# A nanobody against a streptococcal nuclease domain

A phenylalanine at the end of a helix, flanked by a glutamate and a glycine, marked the site addressed here. It belonged to a Streptococcus protein containing a Phage-Barnase-EndoU-ColicinE5/D-RelE like nuclease 3 domain, and the binder was a nanobody. All structures and binding changes below were predicted by computation, and none was measured.

Target, possibly a single domain: MQKVTEVGKFSQEIITEFGLSYNENDPIILAKNRKKHMLKRHGDEFADFEKTYSQIPDILTTPDYVGLHPDGKSLQFVKLLEENTLVAVRLDPKNGSVRTMYPLTDNKLKNYLDAKRMRKM

Starting nanobody: QVQLQESGGGLVQPGGSLRLSCAASGSTSSILSMGWYRQAPGKQREQVATIQFTGITGYADSVKGRFTISRDNAKNTVYLQMNSLKPEDTAVYYCNAFSYTPEEGWEHSWGQGTQVTVSS

Predicted structure:
Amino acid sequence: MQKVTEVGKFSQEIITEFGLSYNENDPIILAKNRKKHMLKRHGDEFADFEKTYSQIPDILTTPDYVGLHPDGKSLQFVKLLEENTLVAVRLDPKNGSVRTMYPLTDNKLKNYLDAKRMRKM
Amino acid sequence: QVQLQESGGGLVQPGGSLRLSCAASGSTSSILSMGWYRQAPGKQREQVATIQFTGITGYADSVKGRFTISRDNAKNTVYLQMNSLKPEDTAVYYCNAFSYTPEEGWEHSWGQGTQVTVSS
């Protein structure tokens, strides 16, 4: 049985801004098995993976930038931390699901902004 | 730019049914979701139903089980099937499309609205 934790909620602002099919306060969850996946894919990219992983709720609750991927399948939350971090949330029928996180360079953030893929919060 | 044309509103008795249609034209490949909103006199516009083009649908609590949103895969047209209509469903119904392009960013487009009146 896969354990999940609620790590965020969809705000009405984000639902309306991105034309999403949720109600206010619908949950964003994180399954425990996703940590192993994130470590495998991106663990070496962080100076302190465990610290940033523990901050996922803060990233989702008070992001500095949010964008909807052009394919419409995921939201991307960005917070300017010691290591700027992007958290990707898949849009499932009843909830968001955290899929991955990775650090974000200043150049990559600029590229997202130039492509109008991020909204400043 | 996306243009929206609504149809299907009208006068119906309580318990009756209506089907609203919204056809999108213009830059339709940029659309990521479409939906229906409504506004009754003296009230704020409220979301009724939304369909993301991934297939995810959502409904306001007040219409769950009575209204169904669907999309014609080929035609960028969405429908709102409204069953078991009640007087409190009386409102102007607006179609909305949400789209993204690199030139415009995220954009909402709105139809002009179609009146639905549920009365004896």
């Amino acid at each position: 049985m896969q354990k999940v934790t609620e790590v965020g909620k969809f705000s009405q602002e984000i639902i309306t801004e991105f034309g999403l099919s949720y109600n206010e306060n619908d949950p964003i969850i994180l399954a425990k098995n996703r940590k192993k996946h994130m470590l495998k894919r991106h663990g070496d990219e962080f100076a302190d993976f465990e610290k940033t992983y523990s901050q996922i709720p803060d990233i989702l609750t008070t992001p500095d930038y949010v964008g909807l991927h052009p394919d419409g399948k995921s939201l991307q939350f960005v917070k300017l931390l010691e290591e700027n971090t992007l958290v990707a949330v898949r849009l499932d029928p009843k909830n968001g699901s955290v899929r991955t996180m990775y650090p974000l360079t200043d150049n990559k953030l600029k590229n997202y902004l130039d492509a109008k893929r991020m909204r400043k919060m | 730019q996306v243009q929206l044309q609504e149809s299907g509103g009208g006068l119906v008795q309580p318990g009756g049914s209506l089907r609203l249609s919204c056809a999108a034209s213009g830059s339709t490949s940029s659309i990521l979701s479409m939906g229906w909103y409504r506004q009754a006199p003296g009230k704020q516009r409220e979301q009724v139903a939304t369909i993301q083009f991934t297939g995810i649908t959502g409904y306001a609590d007040s219409v769950k089980g009575r209204f169904t949103i669907s999309r014609d895969n080929a035609k960028n047209t969405v429908y709102l099937q409204m069953n078991s209509l009640k007087p409190e469903d009386t409102a102007v119904y607006y179609c909305n499309a949400f789209s993204y392009t690199p030139e415009e960013g995220w954009e909402h487009s709105w139809g002009q609205g179609t009146q639905v009146t549920v009365s004896s």

Residues were numbered sequentially along each chain, without an antibody numbering scheme. The nanobody's CDR3 covered that phenylalanine, F18, and reached the target's L68 strand and K116–R119 loop, while CDR2 lay along target S21. Each variant was compared with the parent sequence, meaning the best design up to that point.

1. The first swap was I56M in CDR2, where the isoleucine had packed against target L91, D92 and P93 and hydrogen-bonded to S21 through its backbone. It was predicted to hurt binding. Methionine kept the bond and P93 but traded L91 and D92 for target S21 and Y22. A compact, branched side chain probably suited this patch better. The parent stood.

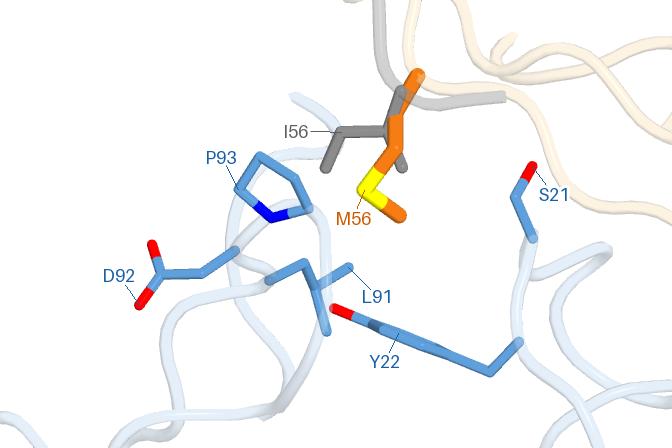
I56M near target S21, Y22, L91, D92 and P93, with the old side chain gray, the new one orange and target residues blue. Each close-up shows one of several predicted models, with close polar atoms joined by dashes; only those that persist from model to model count as bonds in the text.

2. S33H in CDR1 came with T50I in CDR2. The serine had bonded to the backbone of target G19, while the threonine had packed on S21 and bonded to it through its own backbone. Our model suggested that the pair greatly hindered recognition, and no reliable pose emerged. Larger side chains may have crowded the target loop, but neither swap could be blamed individually. Both were dropped.

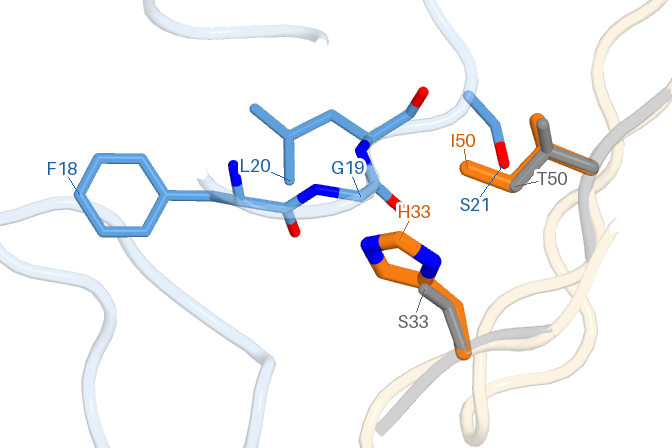
S33H and T50I, overlaid on the parent's pose, beside target F18, G19, L20 and S21.

3. Y100W changed a CDR3 tyrosine that had rested on target P70 and bonded to the backbone of A115. The predicted result was an improvement on the parent sequence. Tryptophan retained P70 and bonded instead to the backbone of target K116, while binder E103 lost its bond to K116. The broader ring plausibly covered the proline better while still offering a hydrogen-bond donor. The swap was carried forward.

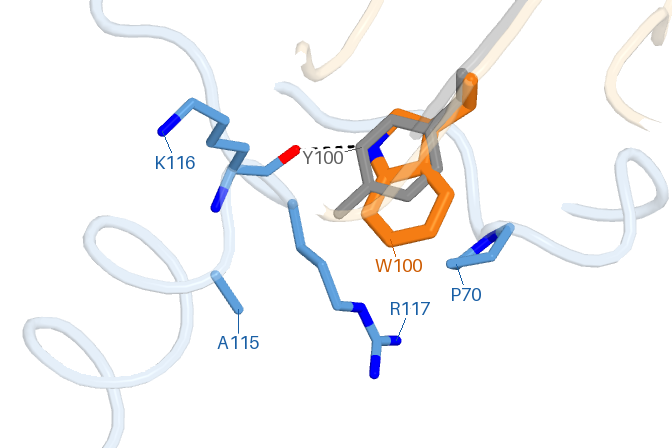
Y100W among target P70, A115, K116 and R117.

4. H108N replaced a CDR3 histidine bonded to the backbone of target T16 and E17. With this swap, the binder was expected to grip the target worse. Asparagine held no lasting contact, and binder F98 lost target L68, although W100 gained target R117. The shorter side chain probably could not reach the end of the helix. Histidine stayed.

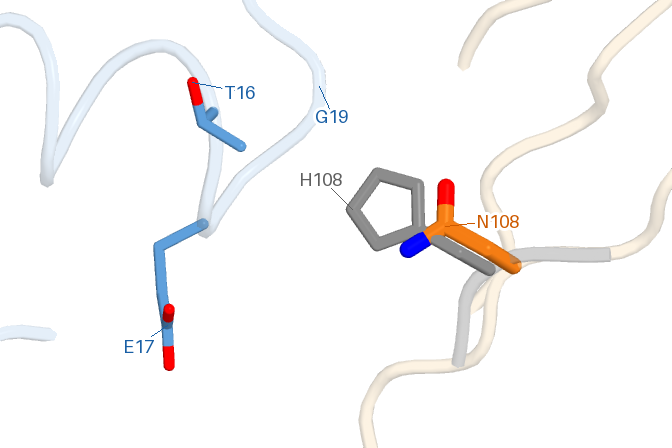
H108N beside target T16, E17 and G19.

5. Next came F98P, at a CDR3 phenylalanine that had packed on target F18, G19 and L68. It was predicted to hurt binding severely, and the complex could not be modelled with confidence. Proline removed an aromatic surface and restricted the backbone, either of which could have unsettled the loop. It was rejected.

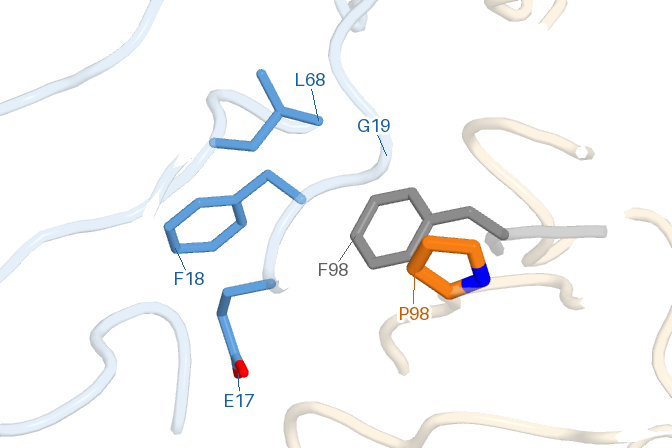
F98P near target E17, F18, G19 and L68.

6. W100Q exchanged the tryptophan that lay on target P70 and bonded to the K116 backbone. The model suggested that it hindered recognition. Glutamine only grazed target L68, H69 and P70, and CDR2 contacts shifted. Binder E103 regained its bond to K116, but that apparently could not replace a ring against the proline. Tryptophan remained.

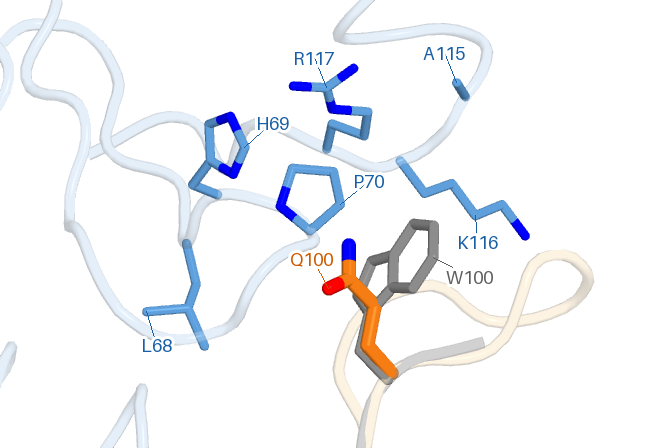
W100Q near target L68, H69, P70 and K116.

7. W106I altered the CDR3 residue that had spanned target F18, G67, L68 and K116 through R119. The computed result was a large regression from the parent sequence, with no dependable pose. Isoleucine, though hydrophobic, probably lacked the reach and flat face needed to bridge helix, strand and loop. The swap was discarded.

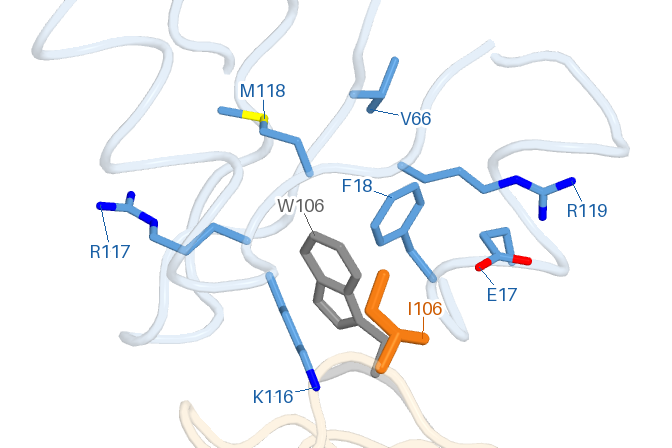
W106I near target F18 and K116 through R119.

8. T54S took a methyl group from a CDR2 threonine that had packed against target K73. With it, the binder was predicted to hold the target less well. Serine made no persistent contact, though binder W100 picked up target R117. The methyl had probably supplied useful nonpolar packing, so threonine was retained.

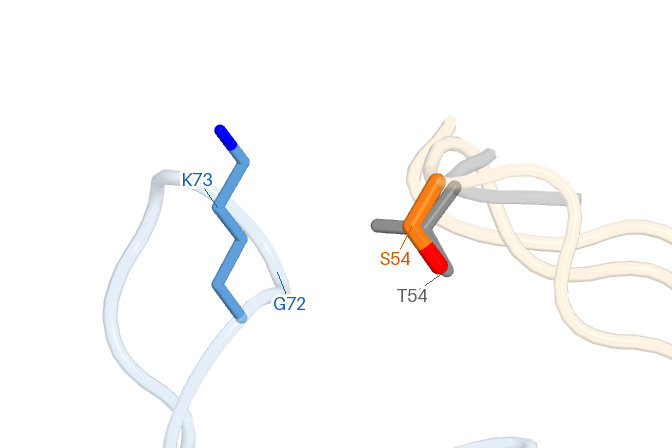
T54S beside target G72 and K73.

9. This variant combined Q52S and W106Y. The CDR2 glutamine had packed on target L20 and S21 and bonded to the S21 backbone, while the tryptophan had spanned F18, G67, L68 and K116 through R119. Together the swaps were predicted to hurt binding greatly. Serine merely brushed S21, whereas tyrosine kept much of the packing and bonded to target L68, R117 and R119. The lost glutamine contacts were the likelier cause, though this variant alone could not establish that. The parent stood.

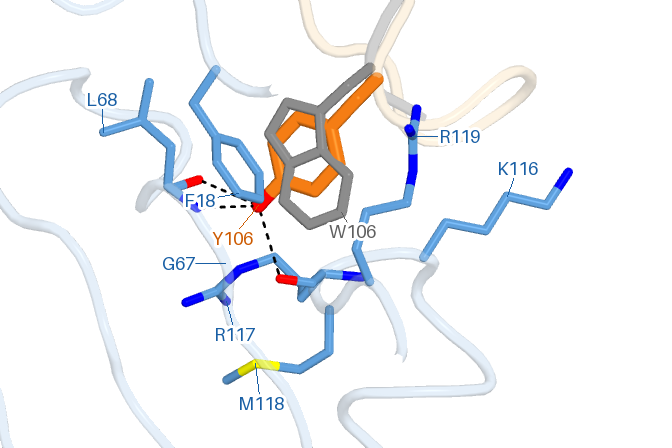
W106Y among target F18, G67, L68 and K116 through R119.

10. Q52L put a nonpolar side chain in place of the same glutamine on target L20 and S21. Our model suggested that it strongly hindered recognition, and no trustworthy pose was found. Leucine offered bulk without a polar tip, and serine had offered polarity without length, so the position seemed to need both. Glutamine stayed.

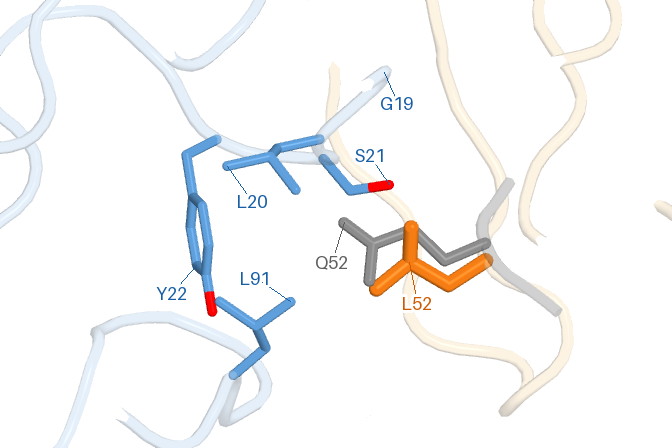
Q52L near target G19, L20, S21, Y22 and L91.

11. I51H in CDR2 accompanied G105Q in CDR3, at residues that had scarcely touched target S21 and K116, respectively. The prediction was a regression from the parent sequence. Histidine remained marginal, while glutamine packed on K116 and bonded to its backbone. Binder Q52 gained a bond to S21, but binder T50, W100 and H108 lost bonds to target S21, K116 and E17, respectively. The new contacts may have displaced better ones, though the swaps' effects could not be separated. Neither was kept.

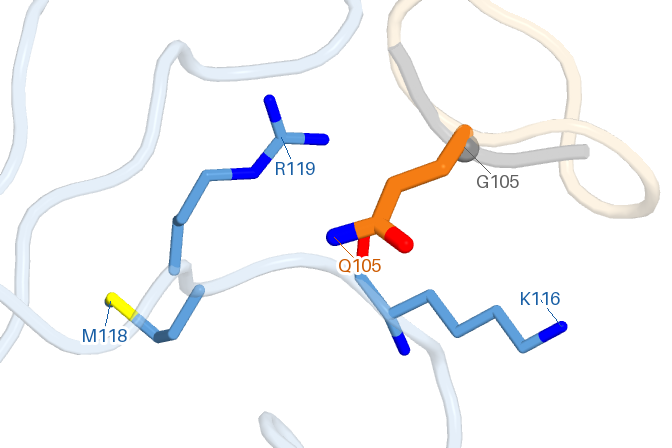
G105Q beside target K116, M118 and R119.

12. W106Y was then made alone, again replacing the tryptophan across target F18, G67, L68 and K116 through R119. With this swap, the binder was predicted to grip the target far better. Tyrosine packed on F18, G67, L68, R117 and M118 and bonded to the backbone of L68 and R117. Binder W100 gained target R117, while T50 lost its bond to S21. The phenol probably succeeded by preserving aromatic packing while satisfying target backbone groups. It was carried forward, and the comparison identified Q52S as the damaging swap in variant 9.

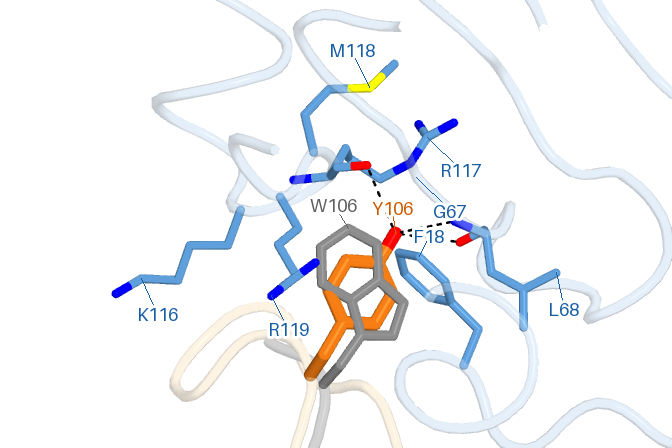
W106Y among target F18, G67, L68, R117 and M118.

13. T57I in CDR2 and E104S in CDR3 changed residues only lightly touching target S21 and K116, respectively. The pair was predicted to help binding. Both new side chains stayed peripheral, although binder Q52 gained a further bond to S21. Their own contacts did not explain the gain, and neither could be credited alone. Both entered the parent sequence.

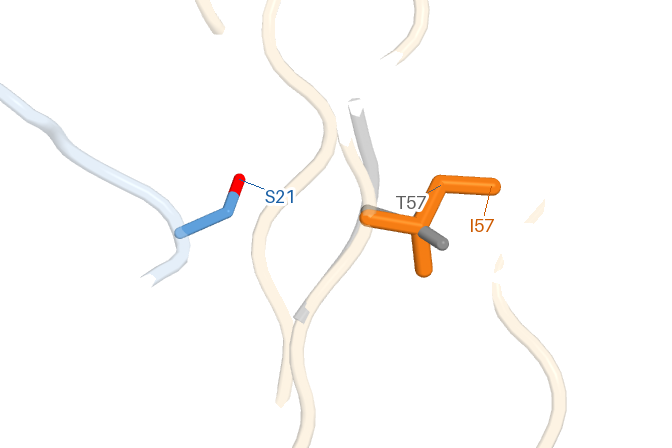
T57I beside target S21.

14. Y106L replaced the tyrosine that, in this parent, had packed on target F18, G67, L68, R117 and R119 and bonded to L68, R117 and R119. The model suggested that it greatly hindered recognition. Leucine reached only F18 and lost those bonds. Together with the isoleucine result, this implied that hydrophobicity could not substitute for an aromatic ring here. Tyrosine remained.

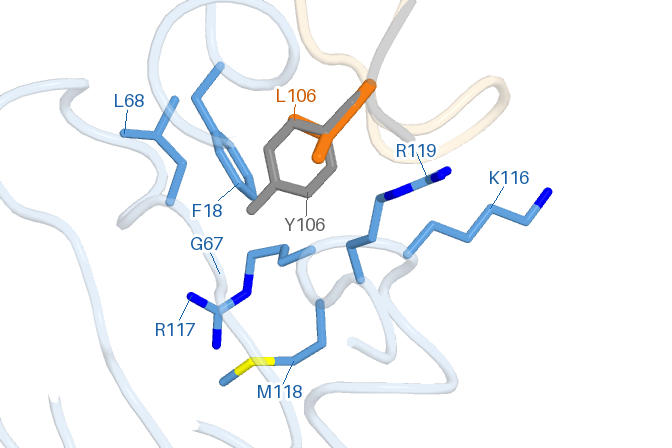
Y106L among target F18, G67, L68 and K116 through R119.

15. Y59V changed a CDR2 residue that had bonded to target N23 through its own backbone. The prediction showed essentially no change from the parent sequence. Valine kept the bond, which presumably did not depend on the side chain. The parent was retained.

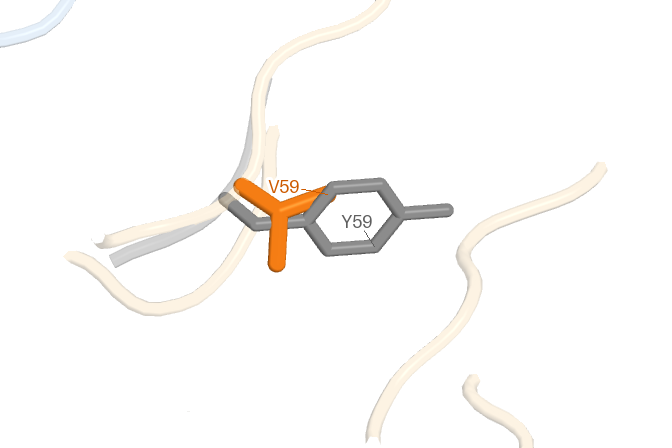
Y59V, with no target residue close enough to be drawn.

The best design was variant 13, carrying T57I, Y100W, E104S and W106Y. It was predicted to bind far better than the starting nanobody, with a confidently modelled interface.

Final nanobody: QVQLQESGGGLVQPGGSLRLSCAASGSTSSILSMGWYRQAPGKQREQVATIQFTGIIGYADSVKGRFTISRDNAKNTVYLQMNSLKPEDTAVYYCNAFSWTPESGYEHSWGQGTQVTVSS

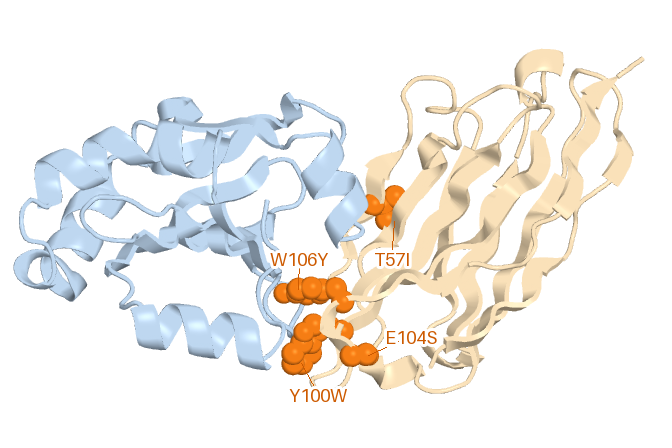
The whole final complex, with the target pale blue, the binder pale orange and side chains that differ from the start as orange spheres.

The predictions favored aromatic side chains in CDR3, paired with hydrogen bonds to the target's backbone. Binder position 106 did best with tyrosine, bridging target F18, L68 and R117. Position 100 preferred tryptophan over target P70, while binder F98 covered F18 and G19, and H108 reached T16 and E17. In CDR2, the predictions favored a long polar glutamine at 52 against target S21, threonine at 54 near G72 and K73, and branched isoleucine at 56 against L91 through P93. Position 59 tolerated valine. The changes to avoid were aliphatic residues at 106, glutamine at 100, proline at 98, serine or leucine at 52, shorter side chains at 54 or 108, methionine at 56, and the paired swaps S33H with T50I and I51H with G105Q.